# Design review: a minibinder for an HTH hxlR-type domain-containing protein

The target was the HTH hxlR-type domain-containing protein from Enterobacterales.

Target sequence: MQRTRLQDMPCPVARSLERVGEWWSILIIRDAFQGLTRFDEFQQSLQLSPTILTRRLKYLVESGILEKQLYHARPARYEYLLTERGNDFFPVIAALFHWGNQHFAPDGPAVILTDRRTGTPVEPILLNNTTQQPIRAEDVTIAAGSVRSDIINKRLALMHEKNVANVRYSPHSIESSKEK

Starting binder sequence: DELSEEEILEILRKFERRFETPGLYENFAQFLEYVEERGLPPTKDNLYAFLAEYYGIDEEEVRRI

The predicted pose of the binder on its target:
């Protein structure tokens, strides 16, 4: 048996996937944002075996995404509440929701995001906080950060080599010469 | 010797009905945590020990249910 330890990877996407890369984990977080807090509520929503759900909730607690709180003492009863780290995951949920409805809803959306106050549909977008403009894949790149990583440096070197080759063969490169 | 998920749920369902304590799957999850924390297998004897502690009754009463 071989298992990749993504949390030891320098890539922030790989480290995120270690915590939420199992797709039941993301669905549990979705349900937590919809107000579910109790084990039987998650089980009813997801129809998971209780063994699998136990392990997923335990891991989300260990990862600091949920916290377990006692709400009844005898017998002991617990709720699973989003932490600050967990609440910060919402933009990823919203992006998956939008993308799923856009590409994988052949009969139209079964559910939609709506504004809580007005009931109107919400279309989430990602903005560059500095420019206040939408982020597009062609407008950004990945650069080395402050922490040295040979794996990252190797990936960035490969990307640089490909981008130099693409500039040579790209007929659509528009150079806006500083005019005049 | 180890109980299946369904066998555990069957026993837990009896106690949920007997004590009118809704939360079948939460009770299951707590049993799993009980055995994991103690390094125990999920056997019938360990389930009964858990139920005795969980409901505050002795193991002979657990076995009678």

Every structure and outcome here came from computational prediction, and none was measured in an assay.

## 1. Alanine 29 to lysine

Ala29, in the binder's second helix, rested against target Phe39 and Thr54. I'd call lysine here a predicted loss for binding, and the starting design remained the reference.

The lysine kept both contacts and hydrogen-bonded to target Tyr80, but brought its positive charge close to target Lys68. Binder Glu26 and Gln30 lost their contacts with target Tyr78. Repulsion and extra bulk probably outweighed the new bond.

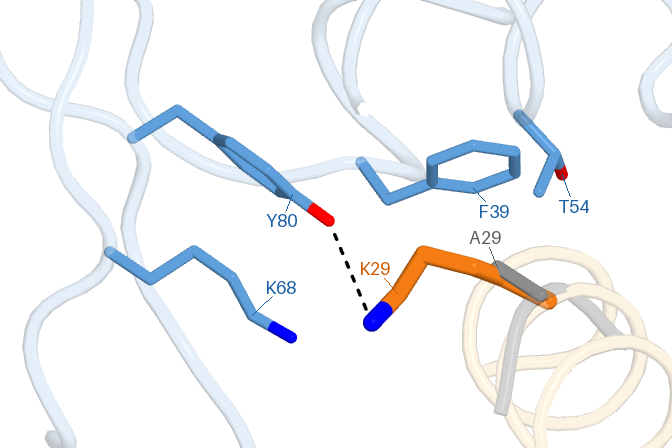
Alanine 29 to lysine, with the old side chain in gray, the new one in orange, and target Phe39, Thr54, Lys68 and Tyr80 in blue. Here and below, any dashes link polar atoms that lie close in one sampled model; the text counts only contacts that most of the models share.

## 2. Glutamate 5 to lysine and leucine 32 to alanine

Glu5, in the binder's first helix, hydrogen-bonded to target Ser49 and Thr51 and touched Pro50. Binder Leu32 lay against target Thr51 and Thr54. For binding, the prediction was strongly unfavorable.

The mutant could not be placed reliably on the target. Losing a hydrogen-bond acceptor and shrinking a hydrophobic side chain could each have hurt, but their effects could not be separated.

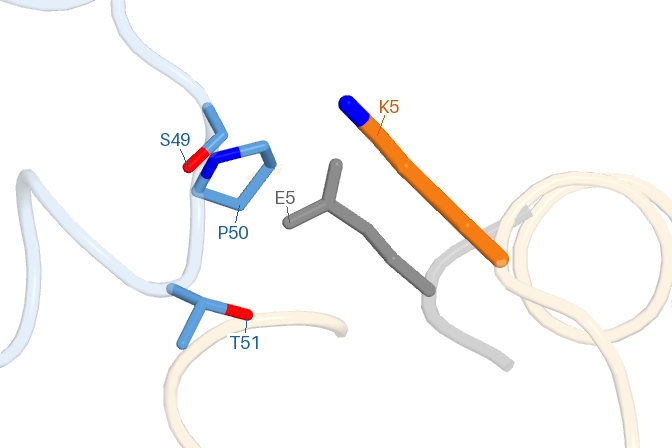
Glutamate 5 to lysine, beside target Ser49, Pro50 and Thr51.

## 3. Alanine 29 to serine

This mutation added a hydroxyl to binder Ala29, whose methyl group touched target Phe39 and Thr54. My read of the prediction was a probable gain in affinity, and the mutant became the reference.

Serine preserved both contacts and added a hydrogen bond to target Thr54. Elsewhere, binder Thr21 met target Pro75, while binder Leu9 left target Pro50. Unlike lysine, serine apparently supplied a polar partner small enough to suit this spot, without adding charge.

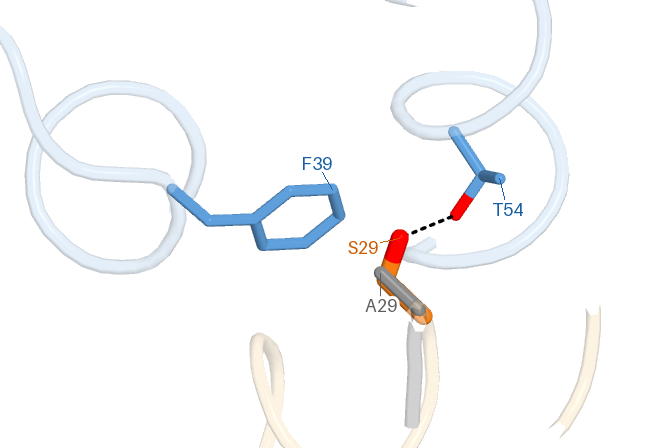
Alanine 29 to serine, with target Phe39 and Thr54.

## 4. Glutamate 26 to valine

Binder Glu26 lay against target Phe39 and Arg77, formed a salt bridge with that arginine and hydrogen-bonded to the backbone of target Tyr78. Its own backbone bonded to target Asp40, despite their like charges. I'd call valine a step down in predicted binding, so the reference stood.

Valine touched target Phe39, Asp40 and Arg77 but made none of the polar bonds. Those bonds were probably worth more than relief from the neighboring negative charge.

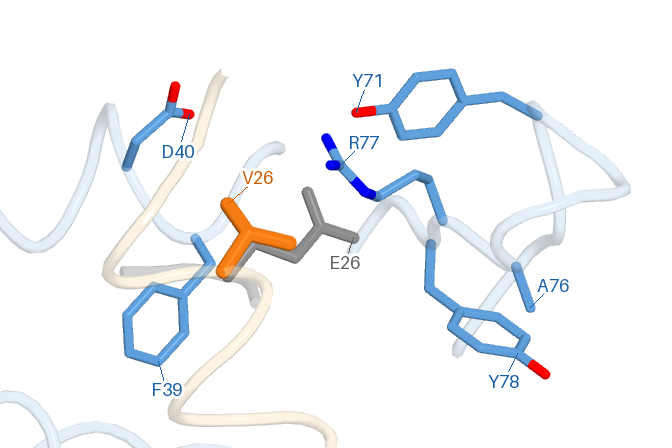
Glutamate 26 to valine, among target Phe39, Asp40, Arg77 and Tyr78.

## 5. Tyrosine 25 to tryptophan

Binder Tyr25 sat against target Phe39, Asp40, Gln43 and Pro50, with a backbone hydrogen bond to Asp40. On predicted binding, tryptophan had essentially no effect, and it was not kept.

The larger ring covered the same residues without the backbone bond. Binder Tyr55 gained a hydrogen bond to target Arg77 as binder Thr21 lost one. The site seemed able to accommodate either large aromatic side chain.

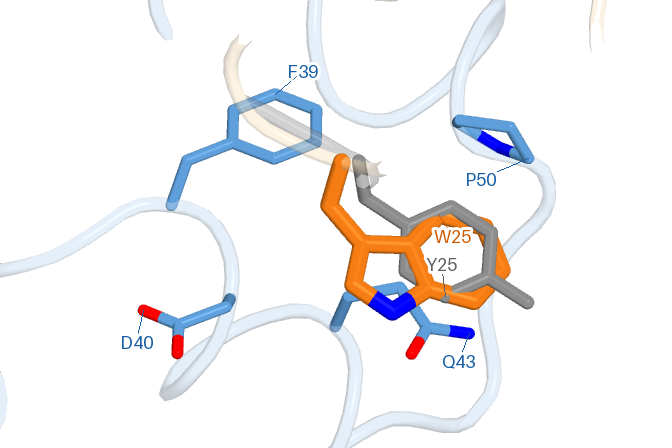
Tyrosine 25 to tryptophan, with target Phe39, Asp40, Gln43 and Pro50.

## 6. Threonine 21 to glutamate and glutamate 33 to aspartate

Thr21, in a binder loop, touched target Pro75 and bonded through its backbone to target Arg77. Binder Glu33 formed a salt bridge with target Lys68. I read this pair as probably making no real difference to computed affinity, and the reference was unchanged.

Binder Glu21 made no lasting contact, while Asp33 bridged to both Lys58 and Lys68 of the target. A gain may have offset a loss, or both mutations may have mattered little.

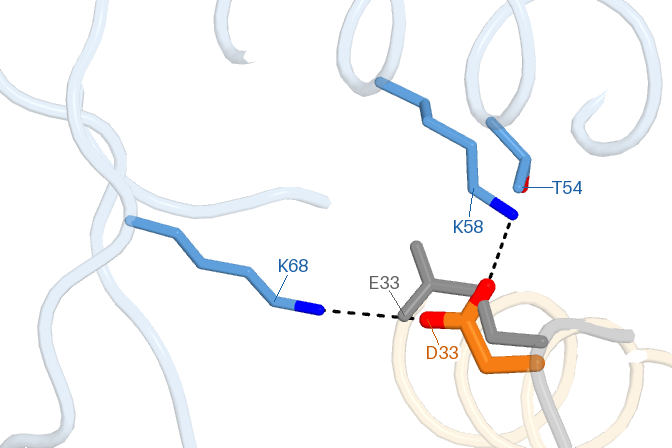
Glutamate 33 to aspartate, near target Thr54, Lys58 and Lys68.

## 7. Glutamate 33 to lysine

This mutation reversed the charge of binder Glu33, the second-helix partner of target Lys68. I'd call it a heavy loss for predicted binding, and it was dropped.

The salt bridge gave way to two positive charges side by side. Binder Glu26 also lost its salt bridge to target Arg77. Since aspartate had been tolerated in the previous mutant, charge probably mattered more here than exact length.

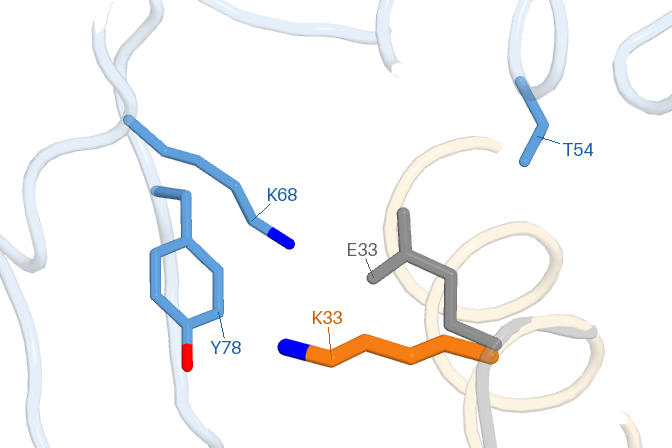
Glutamate 33 to lysine, near target Thr54, Lys68 and Tyr78.

## 8. Glutamate 26 to proline and glutamate 33 to glutamine

Binder Glu26 paired with target Arg77 and also contacted Phe39, Asp40 and Tyr78, while binder Glu33 paired with target Lys68. The modelled effect on binding was very unfavorable.

No trustworthy arrangement of the complex emerged. Both salt-bridging charges were gone, and proline lacks the amide hydrogen that a backbone bond to target Asp40 would probably need. Either mutation could have been responsible.

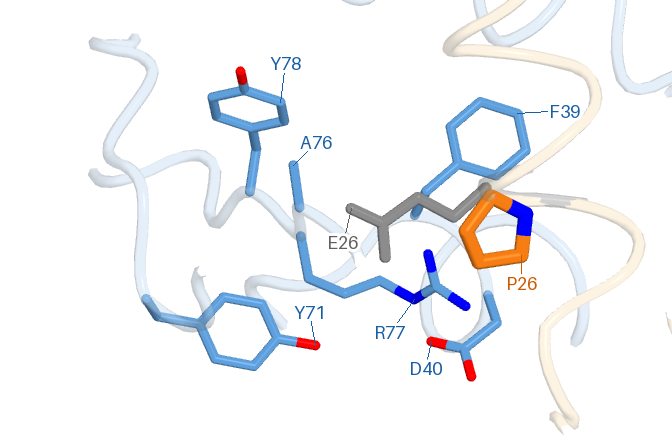
Glutamate 26 to proline, with target Phe39, Asp40, Arg77 and Tyr78.

## 9. Glutamate 33 to aspartate and glycine 56 to glutamate

Binder Glu33 bridged to target Lys68, and Gly56, in a binder loop, only grazed target Arg74. My reading was that predicted affinity probably stayed where it was, so neither mutation was adopted from this mutant.

Binder Asp33 again reached target Lys58 and Lys68, and binder Glu56 formed a salt bridge with target Arg74. The additional pairs brought no evident benefit, perhaps because surface salt bridges often barely repay the cost of displacing water.

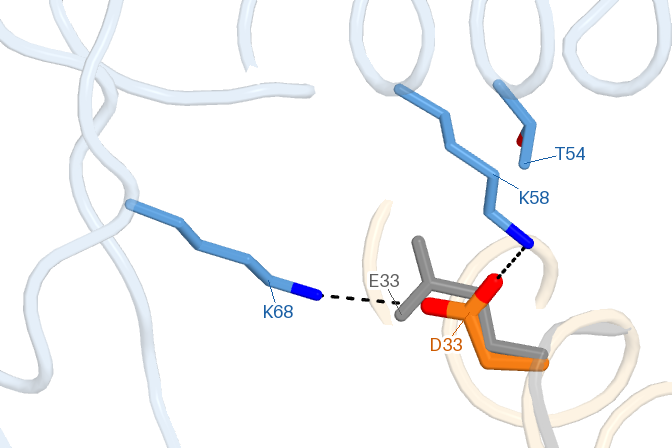
Glutamate 33 to aspartate, alongside target Thr54, Lys58 and Lys68.

## 10. Leucine 24 to phenylalanine and glutamate 26 to leucine

Binder Leu24 brushed target Asp40, whereas binder Glu26 touched target Phe39 and bonded to Asp40, Arg77 and Tyr78. I'd call this pair a major setback for predicted binding.

The binder's placement was too uncertain to interpret. Leucine cannot reproduce a carboxylate's bonds, which fitted the earlier result with valine, although the bulkier phenylalanine may have contributed.

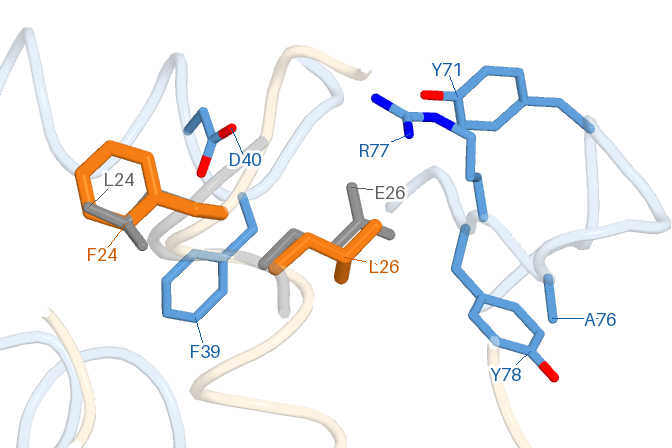
Glutamate 26 to leucine and leucine 24 to phenylalanine, with target Phe39, Asp40, Arg77 and Tyr78.

## 11. Glutamate 5 to glutamine and tyrosine 25 to histidine

In the reference, binder Glu5 touched target Pro50 and hydrogen-bonded to Thr51. Binder Tyr25 covered target Phe39, Asp40, Gln43 and Pro50. For target binding, the computed verdict was sharply unfavorable.

Glutamine kept the bond to target Thr51 but left Pro50. Histidine gained a hydrogen bond to target Gln43 but lost contact with Asp40, and binder Thr21 came away from target Pro75 and Arg77. The smaller ring, the missing charge or both may have loosened the fit.

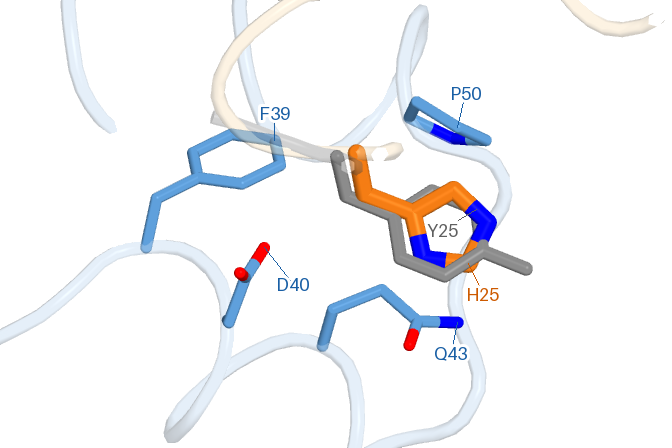
Tyrosine 25 to histidine, beside target Phe39, Asp40, Gln43 and Pro50.

## 12. Glutamate 5 to asparagine and threonine 21 to isoleucine

Binder Glu5 contacted target Pro50 and Thr51, and binder Thr21 contacted target Pro75 and Arg77. My read was probably a large loss in modelled affinity, leaving the serine mutant as the reference.

The prediction gave no dependable binding position. Asparagine, shorter and uncharged, may have failed to reach target Thr51. Every mutant that replaced binder Glu5 had fared badly, but each carried a second mutation, so its importance remained an inference.

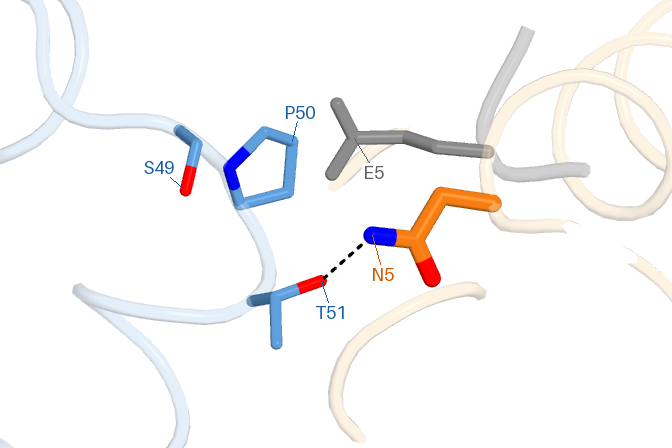
Glutamate 5 to asparagine, with target Ser49, Pro50 and Thr51.

## 13. Proline 22 to glutamate and glycine 56 to glutamate

Both positions lay in binder loops, where Pro22 bonded through its backbone to target Arg77 and Gly56 scarcely reached target Arg74. I'd call the pair a winner for predicted binding, and both mutations entered the reference.

Binder Glu22 retained the backbone bond, and Glu56 bridged to target Arg74. Hydrogen bonds appeared from binder Glu5 to target Ser49 and from binder Tyr55 to target Arg77, while binder Thr21 lost its contacts. More negative charge near the two arginines plausibly helped. The same Glu56 bridge had brought no gain alongside Asp33, however, and neither loop mutation was tested alone.

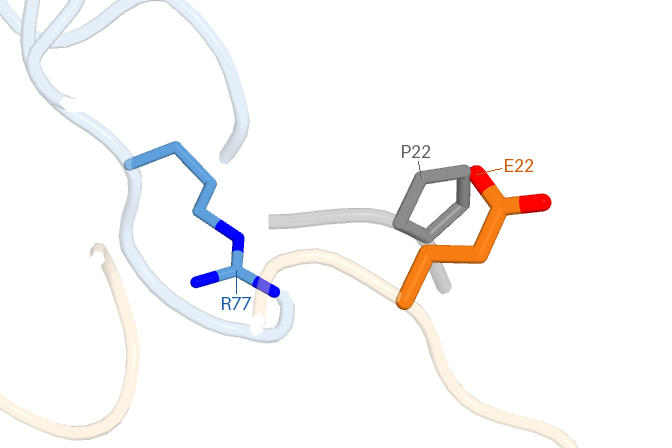
Proline 22 to glutamate, beside target Arg77.

## 14. Asparagine 27 to threonine and tyrosine 34 to tryptophan

In the binder's second helix, Asn27 hydrogen-bonded to target Arg77, while Tyr34 had no consistent contact with the target. The predicted effect on binding was favorable, and this mutant became the reference.

Neither new side chain steadily touched the target, though binder Leu9 returned to target Pro50. The contacts did not readily explain the gain. A change in how the binder's helices settled together was one possibility.

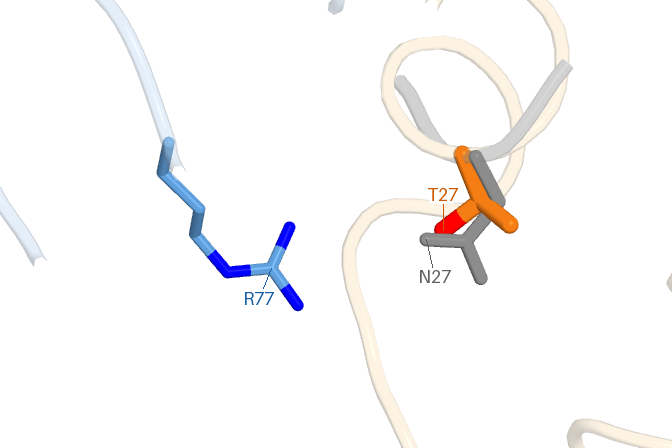
Asparagine 27 to threonine, with target Arg77.

## 15. Lysine 14 to arginine and glutamate 20 to lysine

Neither Lys14, in the binder's first helix, nor Glu20, in the following loop, had a stable partner on the target. I read the pair as probably leaving predicted affinity unchanged, and it was not carried forward.

Both replacements also stayed out of the interface, although binder Tyr25 regained contact with target Asp40. Their distance from the target likely explained the flat result.

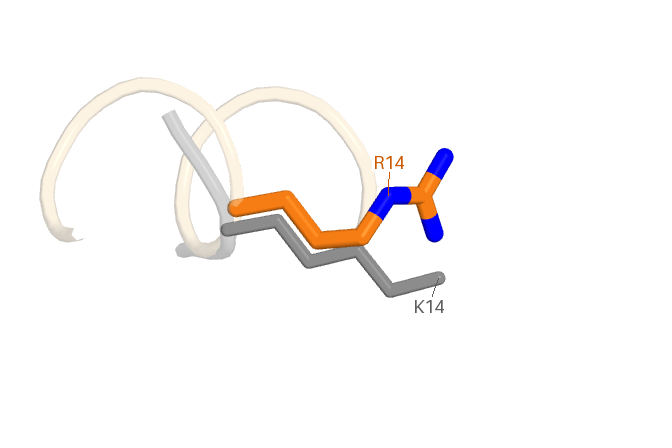
Lysine 14 to arginine, with no target residue near enough to draw.

## 16. Glutamate 20 to lysine

Here binder Glu20, which lacked any steady target contact, was mutated alone. I'd call the change neutral for predicted binding, and the reference stood.

The lysine found no partner either, and binder Tyr25 again touched target Asp40. In contrast to binder position 33, reversing this charge broke no salt bridge to the target, which was probably why it was tolerated.

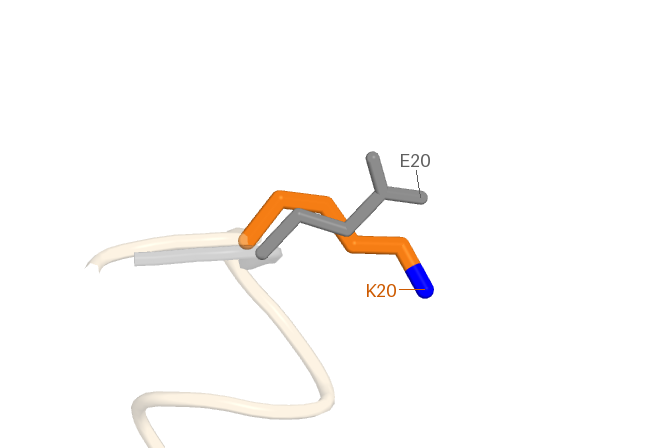
Glutamate 20 to lysine, with no target residue within drawing range.

## 17. Glutamate 16 to lysine

Glu16, in the binder's first helix, made no persistent contact with the target. My read on this mutation was probably no real difference in computed affinity, and it was not kept.

The lysine stayed clear of the target. The backbones of binder Leu24 and Tyr25 gained hydrogen bonds to target Asp40, while binder Glu5 lost its bond to target Ser49 and binder Leu9 left target Pro50. These shifts apparently had little net effect.

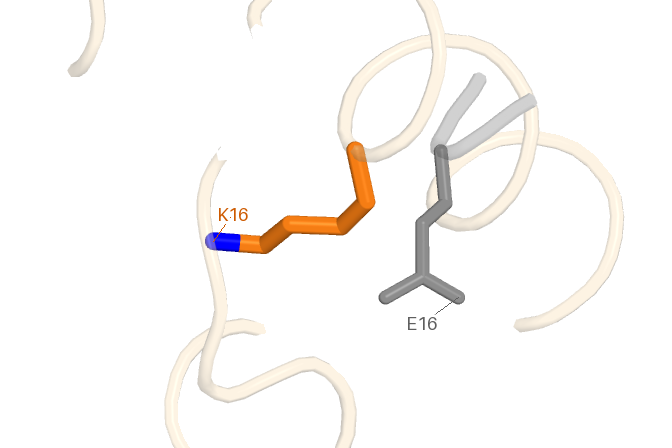
Glutamate 16 to lysine, with no target residue close enough to show.

## The overall best design

Mutant 14 was the best design, with a confidently modelled interface and far better predicted binding than the start. It carried alanine 29 to serine, proline 22 to glutamate, glycine 56 to glutamate, asparagine 27 to threonine and tyrosine 34 to tryptophan.

Final binder sequence: DELSEEEILEILRKFERRFETEGLYETFSQFLEWVEERGLPPTKDNLYAFLAEYYEIDEEEVRRI

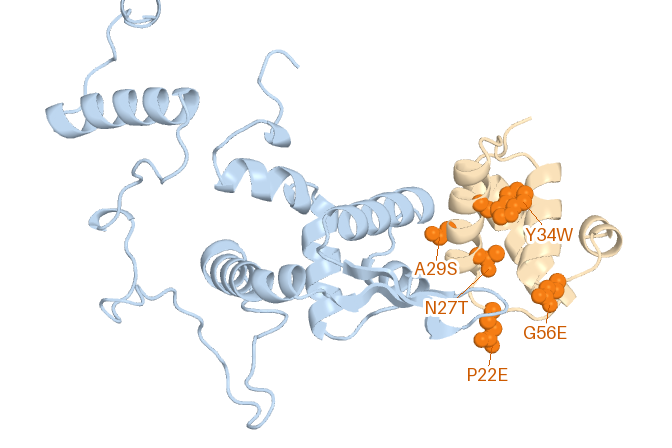
The whole final complex, with the target in pale blue, the binder in pale orange and the side chains that differ from the start as orange spheres.

## What the target wanted from a binder

The predictions favored an interface carried by the binder's second helix. Position 25 suited a large aromatic, tyrosine or tryptophan, against target Phe39, Gln43 and Pro50. Position 29 suited a small hydrogen-bonding residue facing target Thr54, and serine there was the only gain traced to a single mutation. Binder Phe28 and Leu32 provided hydrophobic cover for target Pro50, Thr51 and Thr54, while third-helix Tyr54 and Tyr55 lay against target Pro75, though none of these was tested alone.

Around that center, the predictions favored acids on the binder: glutamate at 26 for target Arg77 and the Tyr78 backbone, and glutamate or aspartate at 33 for target Lys68. Binder Glu36, never mutated, paired with target Lys58. Paired mutations also supported keeping binder Glu5 beside target Ser49 and Thr51, and adding glutamates at 22 and 56, although the bridge to target Arg74 did not persist in the final model. Binder Thr27 and Trp34 helped as a pair, for unclear reasons.

The predictions disfavored lysine at binder positions 29 and 33, near target Lys68, and nonpolar replacements for binder Glu26. Histidine at 25 and alanine at 32 were suspect, but appeared only alongside the loss of Glu5. The mutations at binder positions 14, 16 and 20, away from the target, were tolerated without improving predicted binding.